The target is a YbjN domain-containing protein from Tessaracoccus, possibly just one domain of it: MASWDELKAFVHREWNATDLDDNNLQLVFELPSLRSQAVVVEHASNEEADWVKFKSAIGQLSEIDLWTAAEALSRKVVGGIIVEEGYVVVVSAMPLANVDRTDIIETMFRITSIADELENQFLGTDSI

The starting design is an 89-residue minibinder: MTAAELREEVRRRLARAFPDKGVQALFPAYGPDGLLLFGFFQRKDGEPSLTIMPAPGAPPLSEERLLEALAEMAEQVERYEAAAARRRQ

Modelled complex:
Amino acid sequence: MASWDELKAFVHREWNATDLDDNNLQLVFELPSLRSQAVVVEHASNEEADWVKFKSAIGQLSEIDLWTAAEALSRKVVGGIIVEEGYVVVVSAMPLANVDRTDIIETMFRITSIADELENQFLGTDSI
Amino acid sequence: MTAAELREEVRRRLARAFPDKGVQALFPAYGPDGLLLFGFFQRKDGEPSLTIMPAPGAPPLSEERLLEALAEMAEQVERYEAAAARRRQ
Repeated sequence: MASWDELKAFVHREWNATDLDDNNLQLVFELPSLRSQAVVVEHASNEEADWVKFKSAIGQLSEIDLWTAAEALSRKVVGGIIVEEGYVVVVSAMPLANVDRTDIIETMFRITSIADELENQFLGTDSI
Repeated sequence: MTAAELREEVRRRLARAFPDKGVQALFPAYGPDGLLLFGFFQRKDGEPSLTIMPAPGAPPLSEERLLEALAEMAEQVERYEAAAARRRQ
């Protein structure tokens, strides 16, 4: 993709996505657990760089042990964890200029899958 | 049964379980060494489709591994079918 507009057009062509604002798309995927997982695709640019981020929340900061989440993520092939507006969020970011269609699809599905898996881990901590 | 035949059967079952437009369902599948592939069902423009794609860095899928993943998806489809039956009540 050469631009954010081209990336947005591709995402809308491949999936059902909602424009949250000019720089943010939301997608919702159904998982075998019968839960839905949301992914936000964010255009994050500044004077030096033009980036796209794939973000998916795994729970509220008040309910998630960040150390445990970081340890769980260390066994995955996904970028990192951030805290955003009180939520613990898994994120993968890449330079927009170098991203292709395959990168978008693979990252979209991988971030969704990892976020759901981590969320399931924390939902299950009280039930055994 | 061939992988193509099983894929079509799984697609048909998912299409029945998800009659509404706009659904997009993701089926991660894991092998011994981690994430192996994704199954992806969607109804875009009303047309049901099931796509299978290897995870990044995974080797090309053999017929045997594809059949195993599709069989797992077929078992998972039972949960969607049950949910669909409940919605019709």

The site combines a target strand around Val28 to Leu31, a helical face bearing Ile105, Phe109 and Thr112, and loop residues Trp15, Asn16 and Pro32. The binder's first strand pairs with the backbone of target Glu30 through Gln24 and Leu26. Binder Leu26, Phe38, Phe40 and Met53 gather around target Phe109, while the binder's second helix reaches target Pro32 and Leu34. All structures and effects on binding here are computed, not measured.

The first variant puts valine in place of binder Leu26 and tryptophan in place of Phe38, and is predicted to weaken binding greatly. Both original residues rest on target Phe109, with Leu26 also against Thr112 and Phe38 against Arg110. The variant has no reliable docked position. Shortening one side chain and enlarging the other may spoil the fit around Phe109, but their effects cannot be separated.

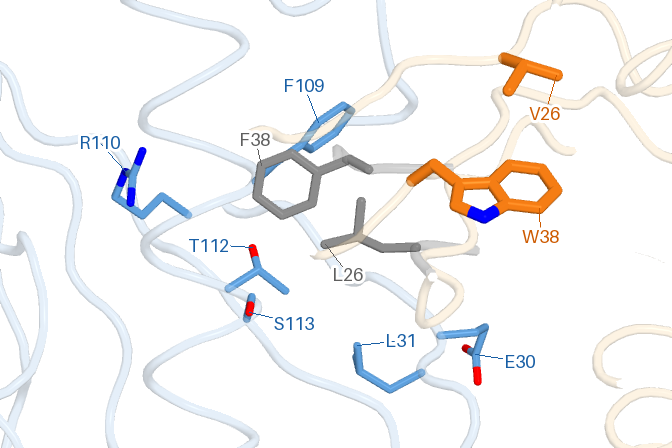
Valine in place of Leu26 and tryptophan in place of Phe38, laid onto the earlier pose near target Phe109, Arg110 and Thr112, with old side chains gray, new ones orange and target residues blue. These views use one predicted model apiece and draw its polar contacts as dashes; the text follows the consensus of the predictions, so the two can differ.

Taken on its own, glutamate in place of Gln42, on the binder's second strand, is predicted to disfavor binding strongly. The glutamine hydrogen-bonds to the backbone of target Glu14, which the glutamate only grazes. A new contact between binder Ala25 and target Glu30 does not compensate. Glutamate keeps the shape but cannot donate a hydrogen bond, and it brings negative charge toward an acidic residue; either could explain the loss.

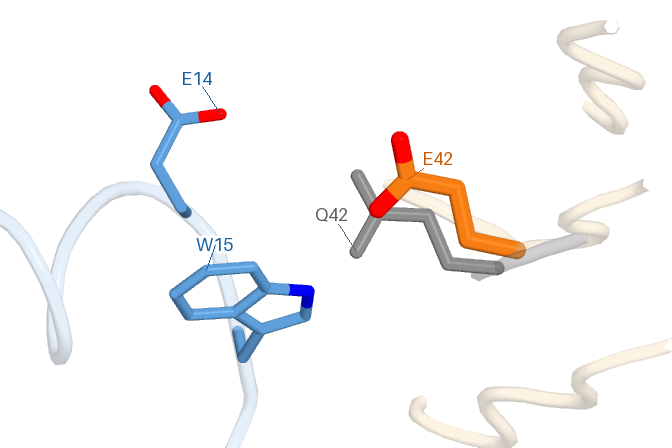
Glutamate in place of Gln42, beside target Glu14 and Trp15.

With arginine in place of binder Gln24, modelled binding is much weaker than for the running best, still the starting design. The glutamine hydrogen-bonds to the backbones of target Asn16 and Val28, bridging loop and strand. Arginine keeps the strand pairing but bonds to Trp15 and Asn16, letting go of Val28. Binder Gly22 also loses its bond to Asn16, and Pro28 and Tyr30 lose contacts with the target helix. The longer side chain probably cannot make the bridge and unsettles its neighbors.

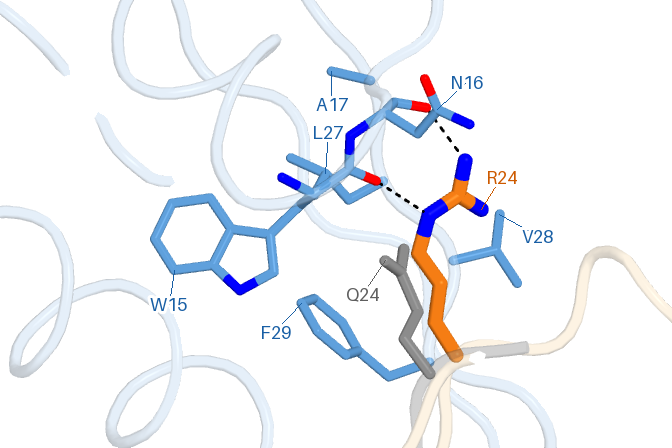
Arginine in place of Gln24, among target Trp15, Asn16, Val28 and Phe29.

Given tryptophan in place of binder Phe40 and tyrosine in place of Lys44, predicted binding drops sharply. Phe40 sits among the rings of target Trp15, Phe29 and Phe109, and Lys44 hydrogen-bonds to the backbone of target His12. No dependable complex emerges, so crowding of the aromatic cluster and loss of the lysine's bond both remain possible causes.

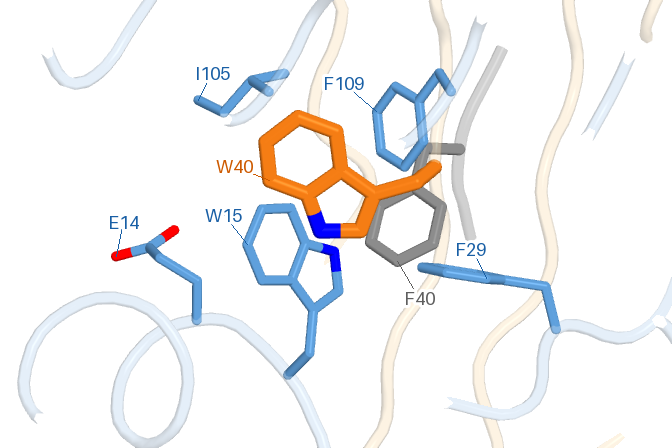
Tryptophan in place of Phe40, with target Trp15, Phe29 and Phe109.

Tryptophan in place of Phe27, on the binder's first strand, is predicted to strengthen binding. The phenylalanine lies against target Pro32, whereas the indole covers both Leu31 and Pro32. Binder Ala25 now touches target Glu30, and Arg87 bonds to the backbone of target Leu34. Some helix contacts go: binder Pro28 with Ser113, Tyr30 with Glu117, and Phe38 with Arg110. Broader nonpolar coverage at the end of the target strand seems to outweigh them. Trp27 is carried forward in the new running best.

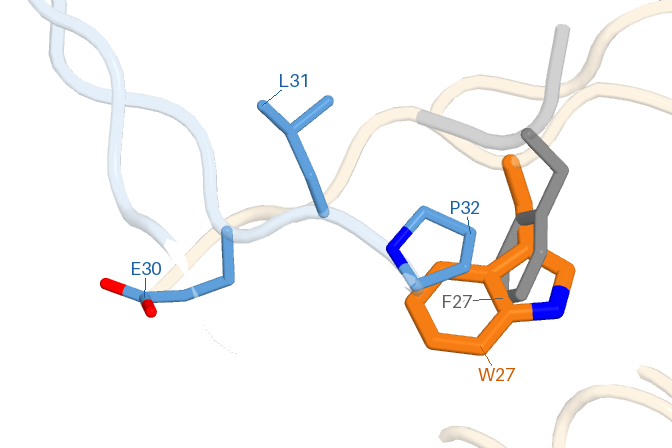
Tryptophan in place of Phe27, next to target Glu30, Leu31 and Pro32.

By itself, methionine in place of Leu35, in a binder loop, appears in the prediction to disfavor binding heavily. Leu35 has no consistent contact with the target, yet the variant cannot be placed with confidence. The contacts do not explain this, though the leucine might support the binder's own fold.

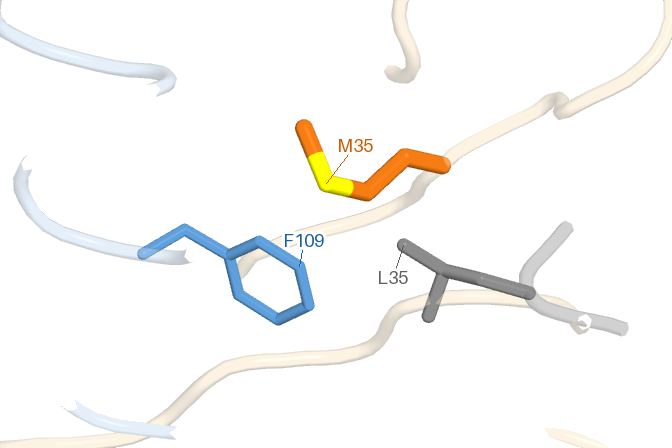
Methionine in place of Leu35, laid onto the earlier pose, with target Phe109.

With tryptophan in place of binder Phe40 and lysine in place of Arg43, computed binding is far weaker than for the running best. The indole still meets target Trp15 and Phe109 but loses Phe29, while binder Leu26 picks up target Ser113. Neither residue at position 43 holds a lasting target contact. Both variants with Trp40 fare badly, suggesting that this cluster suits the smaller ring, although neither isolates the edit.

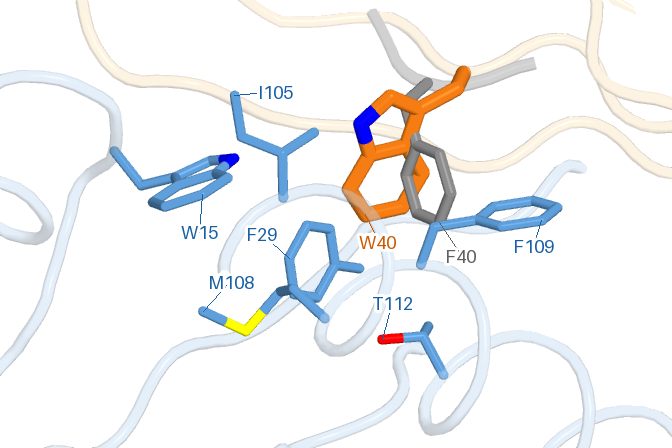
Tryptophan in place of Phe40, with the old binder laid onto the new pose, among target Trp15, Phe29 and Phe109.

Expected binding falls steeply given histidine in place of binder Gly22 and tryptophan in place of Ala83. Gly22, in a loop, makes a backbone hydrogen bond to target Asn16, and Ala83, on the second helix, lies against target Leu34. The variant finds no convincing arrangement on the target. The loop may need glycine's flexibility, or the helix may lack room for an indole.

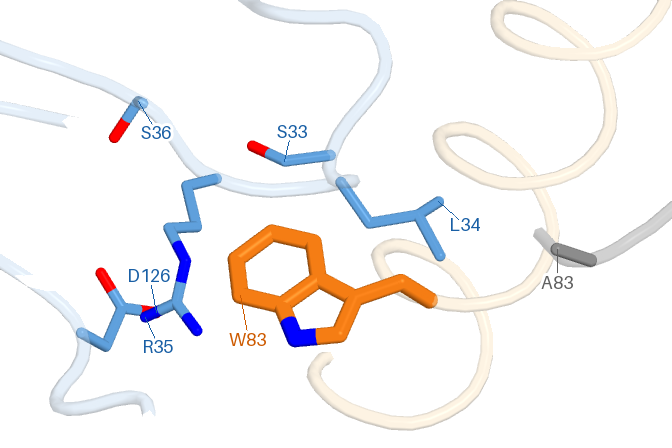
Tryptophan in place of Ala83, laid onto the earlier pose near target Ser33, Leu34 and Arg35.

Phenylalanine in place of binder Gln42 is predicted to weaken binding substantially. The docking becomes uncertain, and a phenyl ring has no way to replace the glutamine's hydrogen bond to the backbone of target Glu14. Since both a charged and a nonpolar replacement do poorly, the neutral amide is probably what matters.

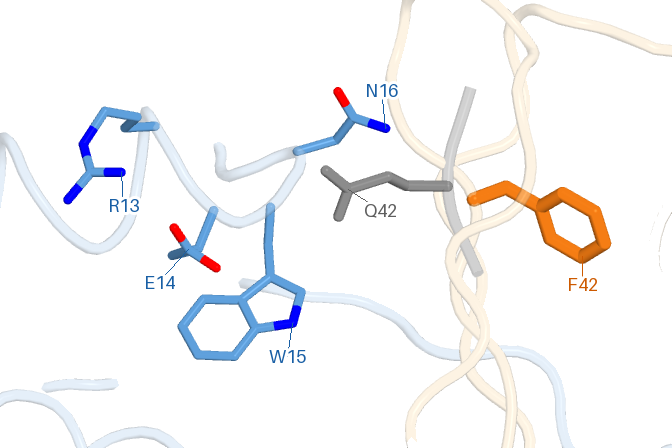
Phenylalanine in place of Gln42, laid onto the earlier pose beside target Arg13, Glu14 and Trp15.

Glutamate in place of binder Gln42, now alongside Trp27, is predicted to disfavor binding, though by a smaller margin than before. Again the hydrogen bond to target Glu14 gives way to a glancing contact, and binder Arg87 loses its bond to target Leu34. The same local loss in both backgrounds supports the need for a hydrogen-bond donor.

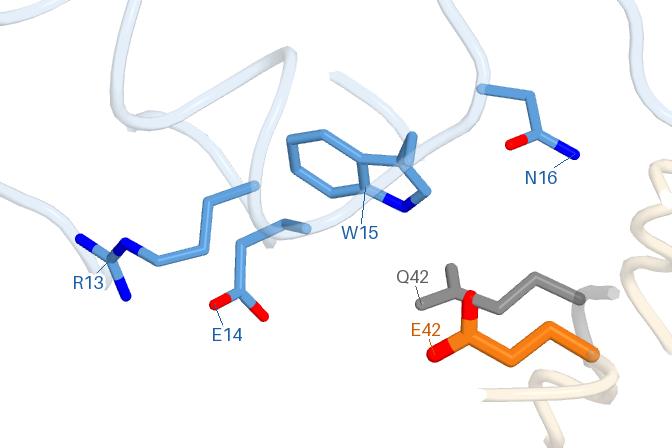
Glutamate in place of Gln42, with target Arg13, Glu14, Trp15 and Asn16.

With tyrosine in place of binder Trp27 and leucine in place of Phe38, modelled binding is much weaker than for the running best. These edits shrink the side chains covering target Leu31 and Pro32 on one hand and Phe109 on the other, and no trustworthy pose results. Lost nonpolar surface is a plausible cause, but it cannot be assigned to either position.

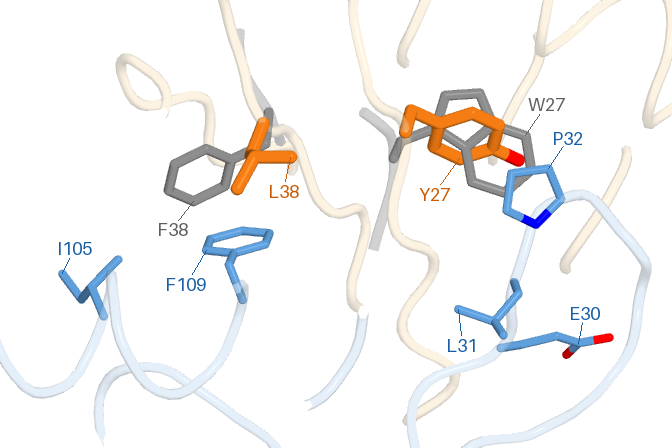
Tyrosine in place of Trp27 and leucine in place of Phe38, with target Leu31, Pro32 and Phe109.

Given only serine in place of binder Trp27, predicted binding plunges. The complex is too uncertain for contacts to be read, but a small hydroxyl side chain could hardly cover target Leu31 and Pro32 as the indole does. With the gain from phenylalanine to tryptophan, this suggests that the position rewards a broad nonpolar face.

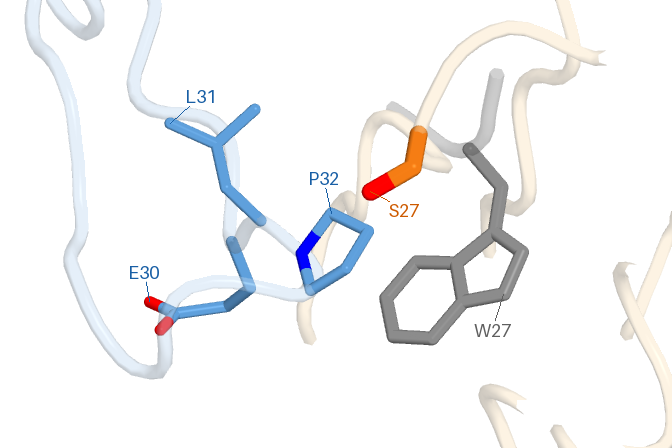
Serine in place of Trp27, laid onto the earlier pose near target Glu30, Leu31 and Pro32.

Valine in place of binder Trp27, together with serine in place of Lys44, is predicted to weaken binding greatly. Valine makes no sustained target contact, and serine merely brushes target Arg13 and Glu14 instead of bonding to His12. Binder Thr51 gains target Phe109, but Ala25, Met53 and Pro56 lose Glu30, Ile105 and Glu106, respectively. Both replacements look too short to reach the old partners, and either may contribute.

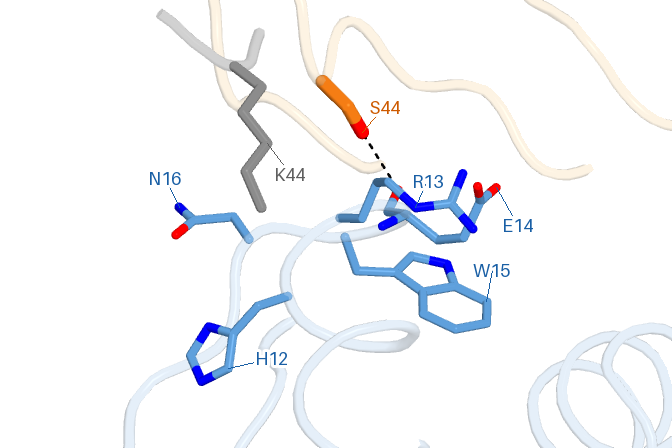
Serine in place of Lys44, near target His12, Arg13 and Glu14.

Taken together, asparagine in place of binder Gln24 and tryptophan in place of Arg43 are predicted to favor binding. Asparagine preserves the glutamine's backbone partners, target Asn16, Val28 and Glu30, and its packing against Trp15, Asn16 and Phe29. Trp43, like the arginine, stays without a regular target contact. Binder Val23 gains a backbone hydrogen bond to Asn16, while Ala25 leaves Glu30. The shorter amide may draw the binder loop closer, but the contacts change little and neither edit can take sole credit. Both join Trp27 in the running best.

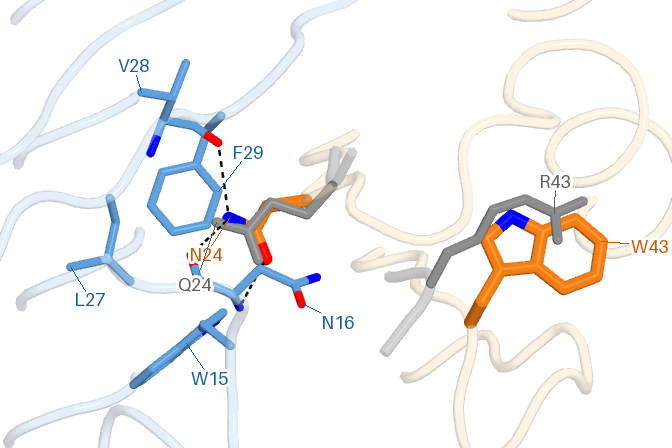
Asparagine in place of Gln24 and tryptophan in place of Arg43, with target Trp15, Asn16, Val28 and Phe29.

With glycine in place of binder Asn24 and arginine in place of Tyr30, computed binding is far weaker than for the running best. No well-defined pose remains. Tyr30 by now only skims target Glu117, whereas glycine removes the amide bridging target Asn16 and Val28 and may loosen the strand. That makes position 24 the likelier cause, though the arginine could also do harm.

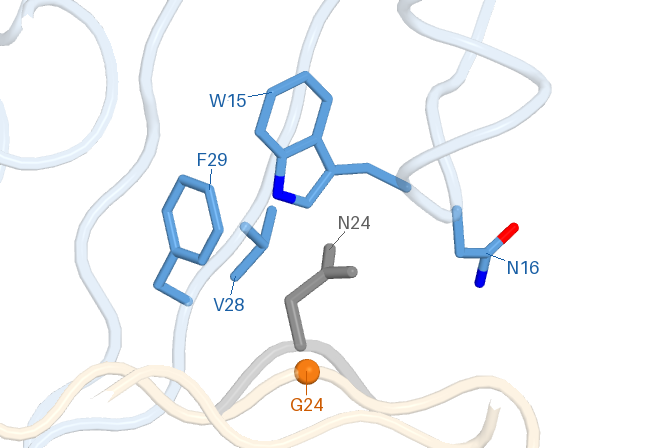
Glycine in place of Asn24, among target Trp15, Asn16, Val28 and Phe29.

Given glutamate in place of binder Leu26, expected binding drops a long way. Glutamate keeps the pairing with target Glu30 and the contacts with Phe29, Leu31, Phe109 and Thr112, and even adds a hydrogen bond to Thr112. That bond probably cannot repay the cost of burying a carboxylate in so nonpolar a pocket.

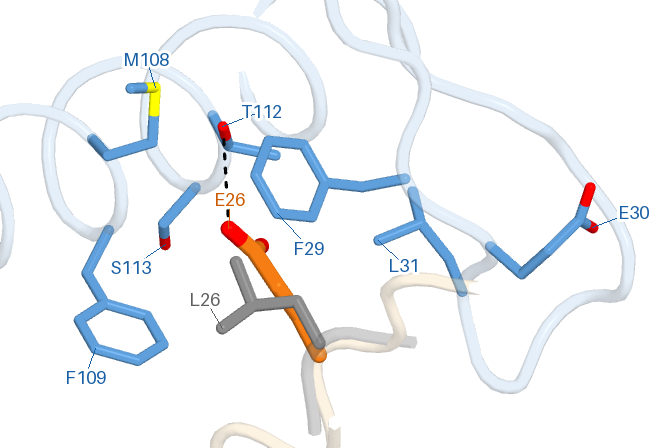
Glutamate in place of Leu26, surrounded by target Phe29, Leu31, Phe109 and Thr112.

The best design overall carries Asn24, Trp27 and Trp43. It has a confidently modelled interface and is predicted to bind much better than the starting design.

Its sequence is: MTAAELREEVRRRLARAFPDKGVNALWPAYGPDGLLLFGFFQWKDGEPSLTIMPAPGAPPLSEERLLEALAEMAEQVERYEAAAARRRQ

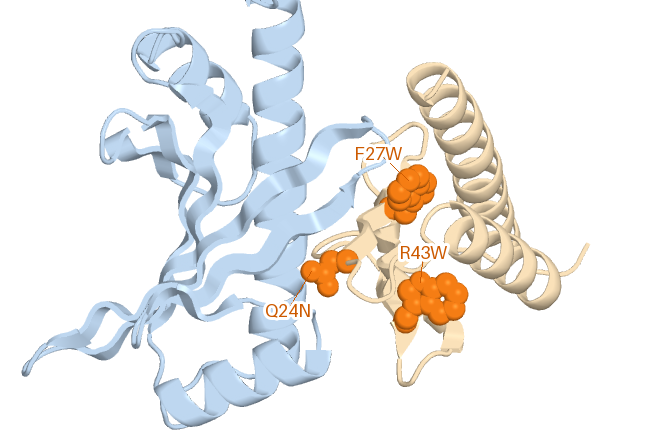
The whole final complex, with the target pale blue, the binder pale orange and side chains that differ from the start as orange spheres.

For this target, the predictions favor a binder strand paired with the backbone of Glu30 and flanked by well-fitted nonpolar side chains. Binder position 26 suits leucine, set among target Phe29, Leu31, Phe109 and Thr112, and position 27 suits a large aromatic, tryptophan best of those tried, over Leu31 and Pro32. Binder Phe38, Phe40 and Met53 enclose target Phe109, and Tyr80, Ala83 and Arg87 cover Leu34, although none of these was edited alone. Toward the polar edge, the predictions favor neutral amides that bond to target backbone: asparagine or glutamine at binder position 24 for Asn16 and Val28, and glutamine at 42 for Glu14.

They argue against negative charge at binder position 26 or 42, phenylalanine at 42, arginine at 24, a small side chain at 27 and, more tentatively, tryptophan at 40. Even binder Leu35, without a consistent target contact, is best left as it is.